User: The target is cytidine deaminase from Micrococcales.

Target sequence: MNVDHPRDSAERSTDPAGGPSAEHEDLDFTGSLRLAPGGGSVDWDALHTQARIAMTKAYVPYSKYPVGAAGLLDTGSIVSGCNVENASYGLTLCAECTMVGQLQMSGGGRLVAFTCVNGDGEPITPCGRCRQLLHEFAAETLFIRTADGVTTLQDLLPQAFGPRDLED

Starting minibinder: QMSLYEYLARLYEKTVKKGNKKKFLKEIREFIAEREKEIKEEPDEDSEYNLNALRFMRSIADELEKQ

Folding the sequences together gives this model.
Amino acid sequence: MNVDHPRDSAERSTDPAGGPSAEHEDLDFTGSLRLAPGGGSVDWDALHTQARIAMTKAYVPYSKYPVGAAGLLDTGSIVSGCNVENASYGLTLCAECTMVGQLQMSGGGRLVAFTCVNGDGEPITPCGRCRQLLHEFAAETLFIRTADGVTTLQDLLPQAFGPRDLED
Amino acid sequence: QMSLYEYLARLYEKTVKKGNKKKFLKEIREFIAEREKEIKEEPDEDSEYNLNALRFMRSIADELEKQ
């Protein structure tokens, strides 16, 4: 017996105003969330654990400051990354960057949750450059766990940098 | 038709972003409880996946409530 009644016939009504019923239909749950096989149980502790694992793989001979990042995709998969330093400072890859590399290699998807940790396993806030990097791959809302709690990328990047900002 | 993640995001925008965290917490916990009850009463092939998504939604609510 399927509890997912497939079509809300109200969605197909020719309700020209659209507005009066929007609040109910805006929040209609489809009953389906497509997690990748083997995605398992996901919560902030699981994401934190993956970020810590990634952090232990960091290549940081110069700074000694490892960072691990983990993100949940709207496909249900978890992707992770760690910083990879280079003696030529401008070539260093941040943990978010290597995580995005894995995201693309995994077949794509949009980030719905993210956290990153330092060598002590404490959540840290992504830097400004990395916030723009995450923005490129974020779902409409990306939840981020920081040392100060859960926020969104939109809150951390309150004025998105774009073409209109350059016209002034 | 929206996924659980889209529902979470939309509710957050309508409530927390407008300064009403109490409303978010009340509505999201009621939503989770109702969906868990529906799944328990009429499980299907998506039940495990939906329960995992509801657990994630609860973890967000729990973290926001601590703040």

Every structure and effect described here is computed by prediction, and none is measured.

Are the binder edits Y12G and Q67W, made together, harmful or helpful?

Expert: Harmful, the prediction suggests. Y12G strips an aromatic side chain from the first helix, and Q67W adds one at the tail. Neither this candidate nor the start is placed reliably on the target, so contacts cannot explain the drop. The start remains the template.

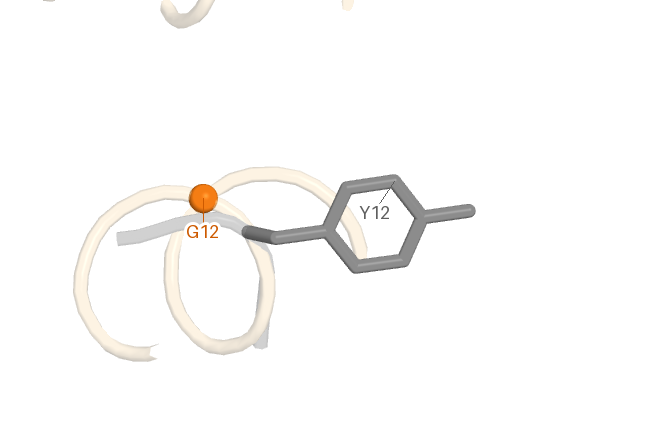
Y12G, with no target residue near enough to draw; close-ups show the old side chain in gray, the new in orange and target residues in blue. Here and below, any dashes link polar atoms that lie close in one sampled model; the discussion ignores those that don't recur across predictions.

User: Tighter or looser binding after M2T and A9S?

Expert: Tighter, as modelled, and a credible pose appears. In the binder's first helix, S9 rests against target E140 and hydrogen-bonds to T141, which alanine's side chain cannot do. T2, near the binder's N-terminus, only grazes target D26 and D28. The hydrogen bond is an attractive explanation, but the edits are not separated. Both enter the template.

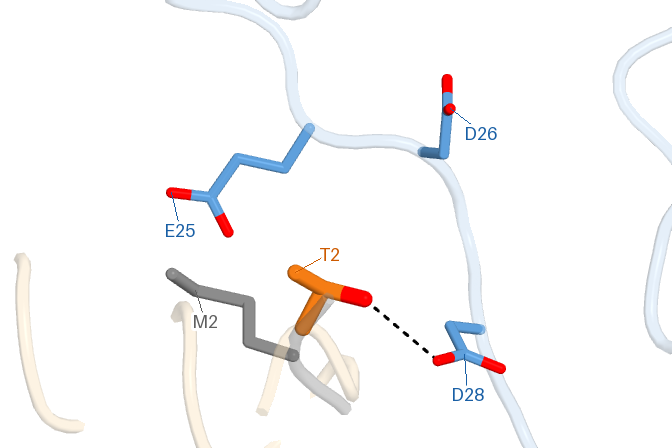
M2T beside target E25, D26 and D28.

User: Comment on whether L8F with E42Q favours or disfavours binding to the target.

Expert: The pair strongly disfavours predicted binding. Binder L8, in the first helix, lies against target F143, while binder E42 is in a loop with no lasting contact. After the edits, the pose is uncertain. A rigid ring may fit poorly where leucine sat, though the lost loop charge could also matter. The template stands.

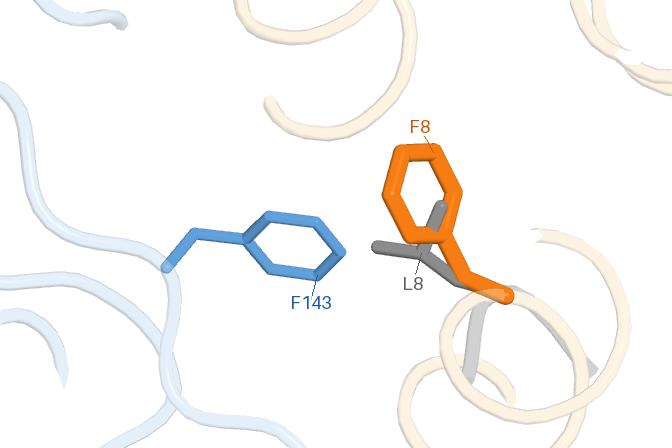
L8F beside target F143.

User: Are K17L and I60M harmful or helpful?

Expert: Very harmful, by prediction. Binder K17, in the first helix, forms a salt bridge with target D155, which leucine cannot keep. Binder I60, in the third helix, nestles against target W44 and F143, and methionine changes that shape. The candidate has no dependable placement, and either edit could be responsible. Neither is kept.

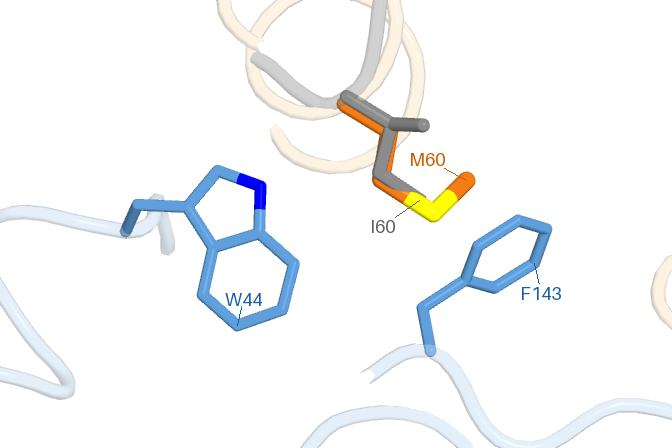
I60M beside target W44 and F143.

User: Tighter or looser after D44N and N52E?

Expert: Much looser, in the model. Binder D44 is a loop residue without a regular partner, and N52, in the third helix, brushes target L33, L35 and V42. A charge beside those nonpolar groups may be costly, but the pose dissolves with both edits present, so the cause is open. The template is unchanged.

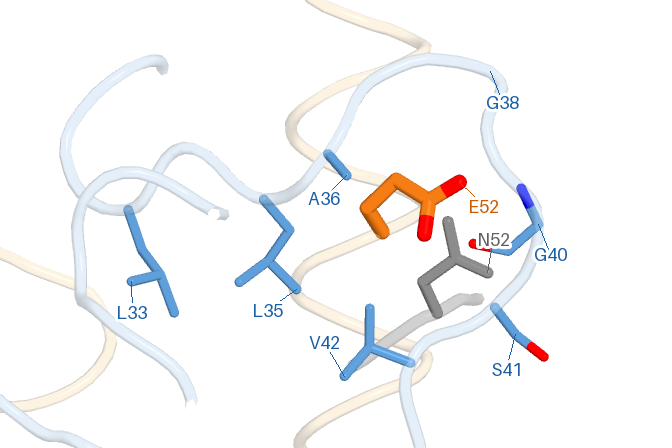
N52E with nearby target residues, including L33, L35 and V42.

User: Do S9D and E42N favour or disfavour binding?

Expert: They are predicted to disfavour it heavily, leaving no clear pose. Binder S9 hydrogen-bonds to target T141 right beside E140, so an aspartate there might be repelled. Binder E42 has no stable contact, although its replacement may contribute. Both edits are dropped.

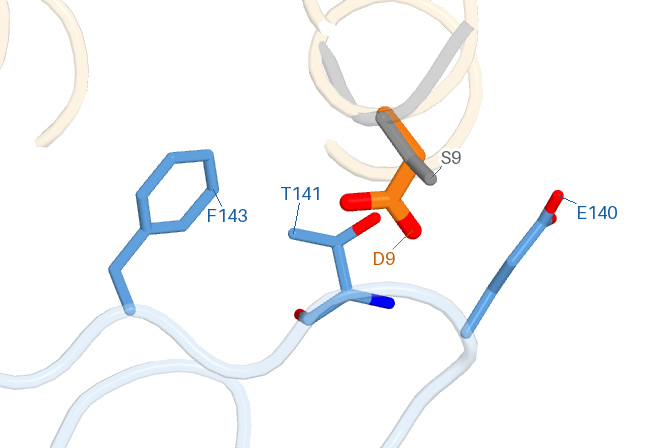
S9D beside target E140, T141 and F143.

User: Is E38M harmful or helpful?

Expert: Helpful, apparently, in the prediction. This position in the binder's second helix has no persistent target contact as either glutamate or methionine. The pose shifts, with binder L4 and N50 leaving target F29, and binder Y49 leaving target L33. These contacts do not explain the gain, which may be indirect. E38M joins the template.

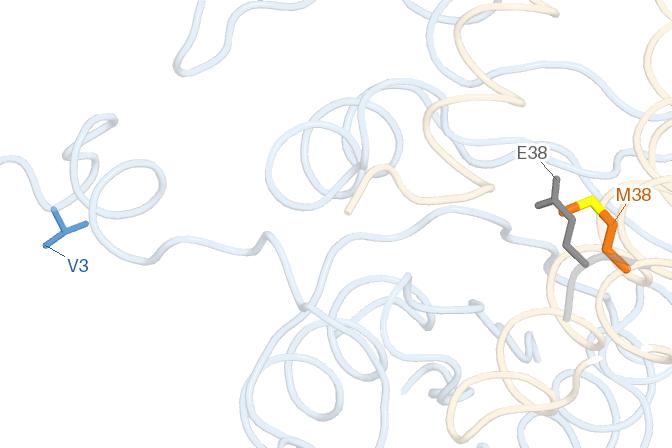
E38M with target V3.

User: Tighter or looser after L8R?

Expert: Far looser, as computed. Binder L8 meets the ring of target F143, and with arginine the binder no longer settles in a definite place. This single edit suggests that a long, charged side chain suits the nonpolar spot poorly. Together with the phenylalanine candidate, it points to leucine's size and shape as a good match. L8 stays.

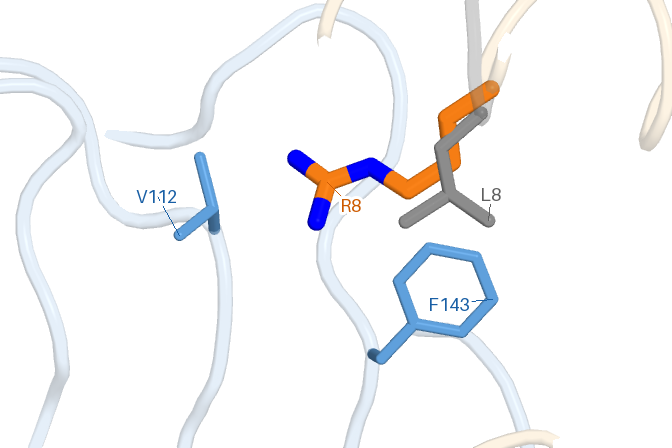
L8R beside target V112 and F143.

User: Comment on whether E13R with F56M favours or disfavours binding.

Expert: The pair strongly favours predicted binding. In the binder's first helix, E13 only skims target T141, whereas R13 forms a salt bridge with target E140. In the third helix, F56 touches target W44, L72 and A113. M56 keeps those, adds V42, D43 and L47, and makes a backbone-to-backbone hydrogen bond with V42.

The pose shifts too: binder S59 gains a hydrogen bond to the backbone of target W44, and binder L64 reaches target V150. Flexible methionine may let the helix seat more closely while arginine supplies a complementary charge, but this candidate cannot divide the credit. Both go into the template.

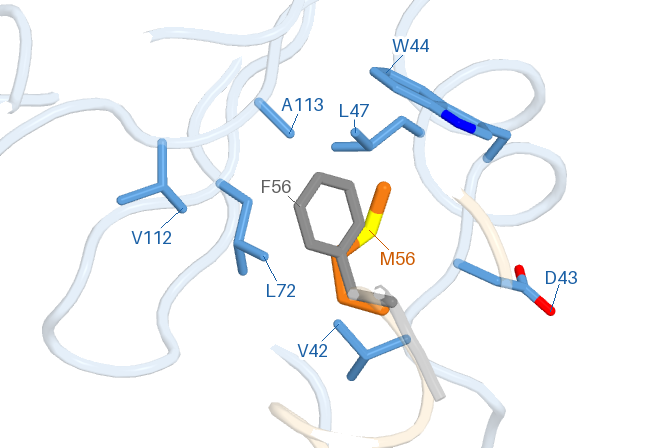
F56M among target V42, D43, W44, L47, L72, V112 and A113.

User: Are S9L and S59I harmful or helpful?

Expert: Severely harmful, according to the model, which loses track of the pose. Binder S9 hydrogen-bonds to target T141. Binder S59 lies against target D43 and W44 and bonds to the W44 backbone. Each edit swaps a small hydroxyl side chain for a bulkier hydrocarbon, so lost bonds or crowding at either site could be the cause. Both serines remain.

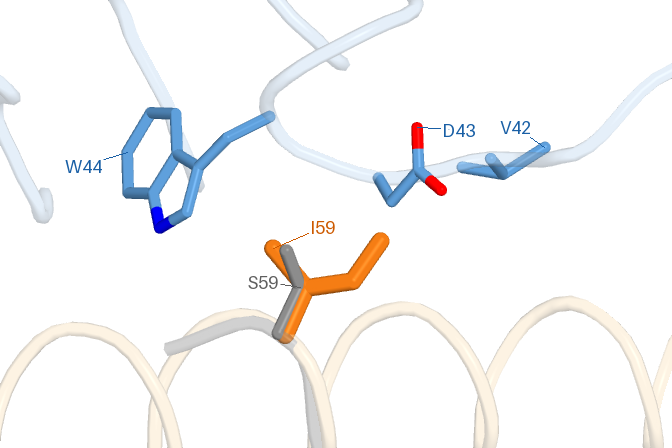
S59I beside target V42, D43 and W44.

User: Tighter or looser after K17F?

Expert: Much looser, by prediction. Phenylalanine cannot replace the salt bridge from binder K17 to target D155, and no trustworthy pose remains. Because this edit comes alone, it shows that the position matters, probably through its positive charge. The template keeps K17.

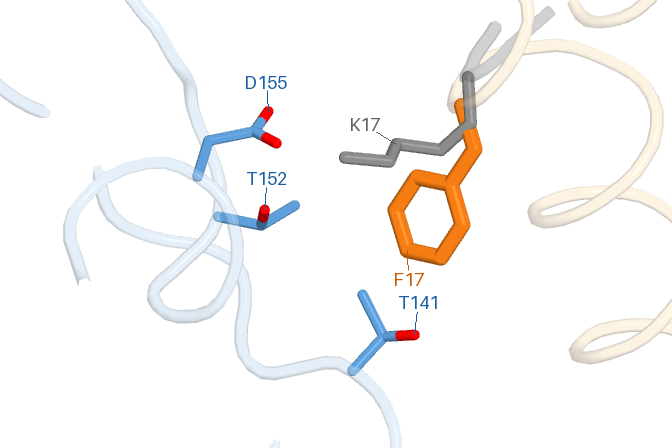
K17F beside target T141, T152 and D155.

User: Do K17E and L64R favour or disfavour binding?

Expert: They sharply disfavour modelled binding, and the placement becomes unreliable. K17E puts an acid where the binder paired with acidic target D155. L64R puts a charge where the third helix made a nonpolar contact with target V150. The result fits a need for lysine at 17, but says little about L64R alone. Neither is adopted.

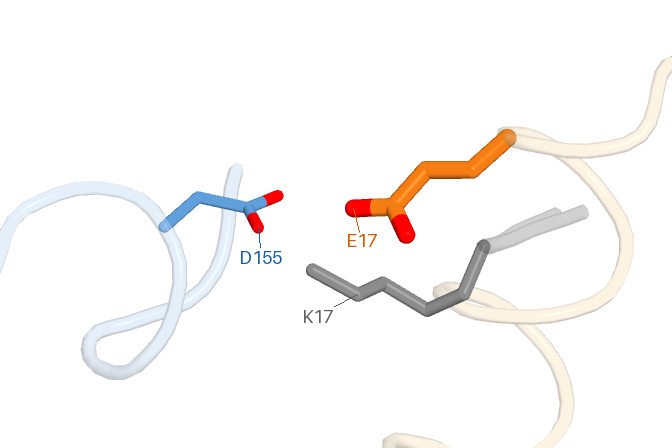
K17E beside target D155.

User: Is R13S harmful or helpful?

Expert: Harmful in the prediction, though the binder still docks. Serine makes no steady contact where binder R13 bridged to target E140, and binder E63 also loses its packing against target R145. This isolates a contribution from the arginine, whose reach and charge seem to strengthen the interface without being essential to it. R13 is retained.

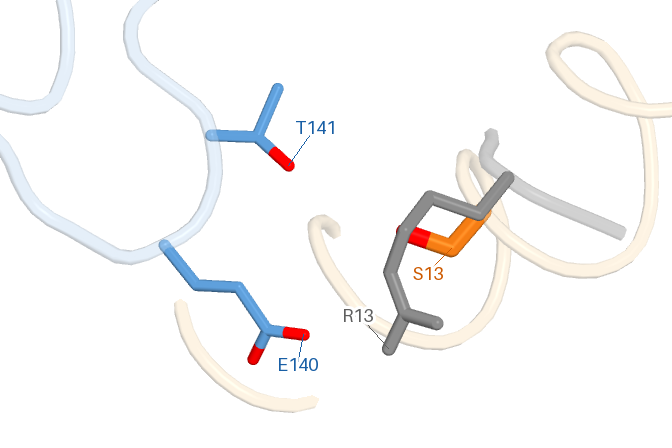
R13S beside target E140 and T141.

User: Tighter or looser after N52L and Q67R?

Expert: Far looser, as modelled, with no convincing pose. Binder N52 now sits against target V42. At the binder's tail, Q67 touches target G149 and hydrogen-bonds to the backbone of V150. Leucine might seem a natural partner for valine, but any benefit is hidden here, and either edit could do the damage. The template stands.

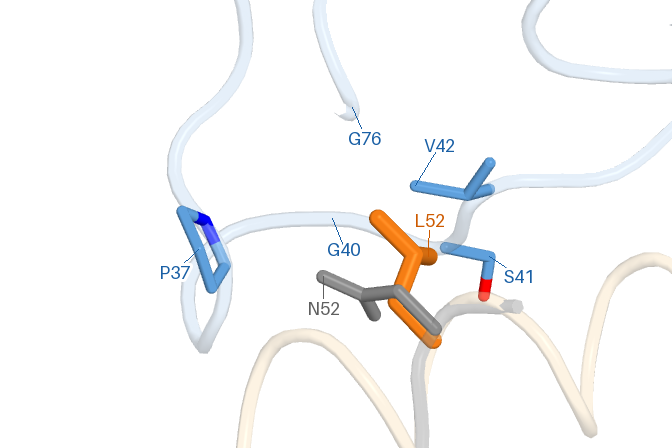
N52L among target P37, G40, S41, V42 and G76.

User: Comment on whether L51R favours or disfavours binding.

Expert: It does neither, as far as the prediction can tell. Binder position 51 is in the third helix but makes no sustained target contact with either side chain, which probably explains why a new charge is tolerated. With no clear gain, the template keeps L51.

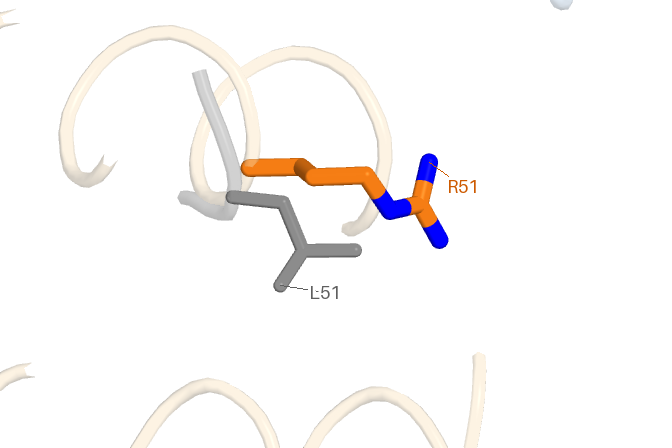
L51R, with no target residue near enough to draw.

User: Are Y5N and N52S harmful or helpful?

Expert: Very harmful, the model suggests. Binder Y5, in the first helix, lies across target D74 and V112, and binder N52 meets target V42. Both replacements are smaller and may leave gaps, and the pose is no longer well defined. Their separate effects are unknown, and neither is carried forward.

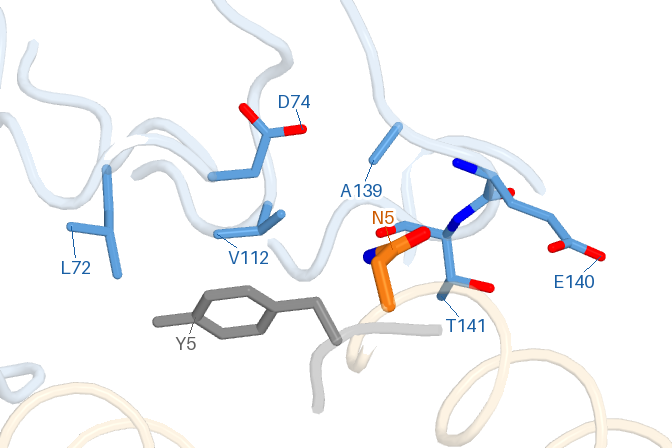
Y5N with nearby target residues, including L72, D74 and V112.

User: Tighter or looser after S9Y and M56V?

Expert: Much looser, as computed, without a secure pose. Tyrosine is far bulkier than binder S9, which bonds to target T141. Valine is shorter than binder M56 and less suited to a helix, so it may fail to fill the site lined by target V42, W44, L47, L72 and A113. Either could explain the loss, and both are discarded.

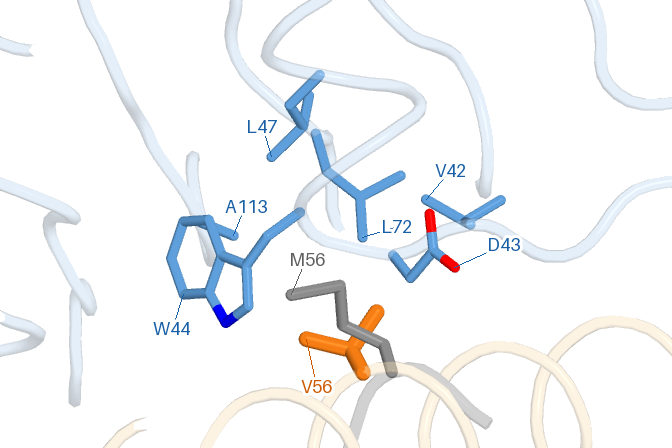
M56V among target V42, D43, W44, L47, L72 and A113.

User: Does I60F favour or disfavour binding?

Expert: It greatly disfavours predicted binding. Binder I60 fits against target W44 and F143, but with phenylalanine the model finds no firm arrangement. Aromatic neighbours do not guarantee room for another ring. Since the methionine candidate also fares badly, albeit with a second edit, shape seems to matter beyond hydrophobicity. I60 stays.

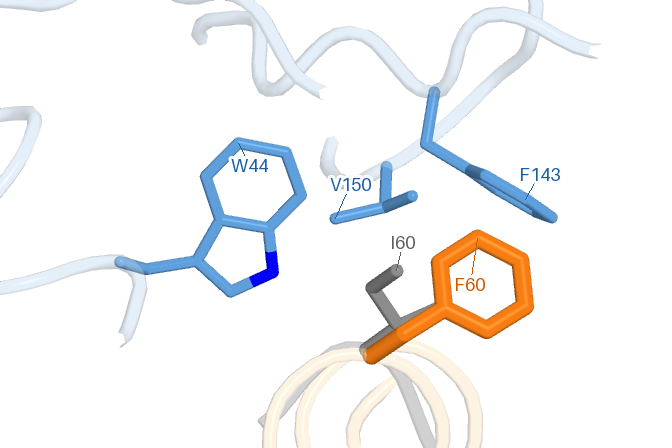
I60F beside target W44, F143 and V150.

User: Which design is best overall, and what does this target want from a binder?

Expert: The best carries M2T, A9S, E13R, E38M and F56M. It has a confidently modelled interface and far better predicted binding than the start.

Final sequence: QTSLYEYLSRLYRKTVKKGNKKKFLKEIREFIAEREKMIKEEPDEDSEYNLNALRMMRSIADELEKQ

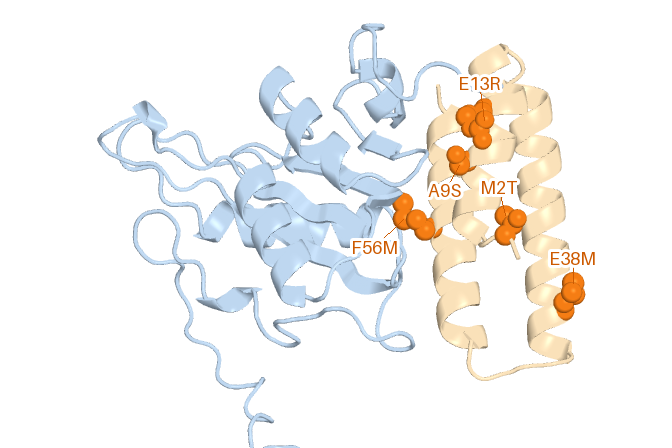
The final complex, with the target in pale blue, the binder in pale orange and side chains that differ from the start as orange spheres.

The predictions favour a closely fitted nonpolar centre supplied by the binder's first and third helices. Binder L8 and I60 meet target F143, while I60 and M56 meet target W44, with the flexible methionine also reaching L47, L72 and A113. Around them, binder Y5 covers target D74 and V112, and L64 meets target V150. Binder Y12 against target F143 and T152, and Y49 against target D74 to G76, extend the surface, though neither is tested alone.

Around that centre, the predictions favour complementary charges: binder K17 for target D155 and R13 for target E140, both supported by single edits. Binder E63 also pairs with target R145. Serines at binder positions 9 and 59 and glutamine at 67 supply hydrogen bonds, and N52 rests against target V42, but the evidence for these comes from paired edits.

The clearest things to avoid are arginine at binder position 8, phenylalanine at 60, and loss of the positive charge at 13 or 17. More tentatively, the predictions favour keeping 9 and 59 small and polar, and avoiding shorter side chains at 5 and 56.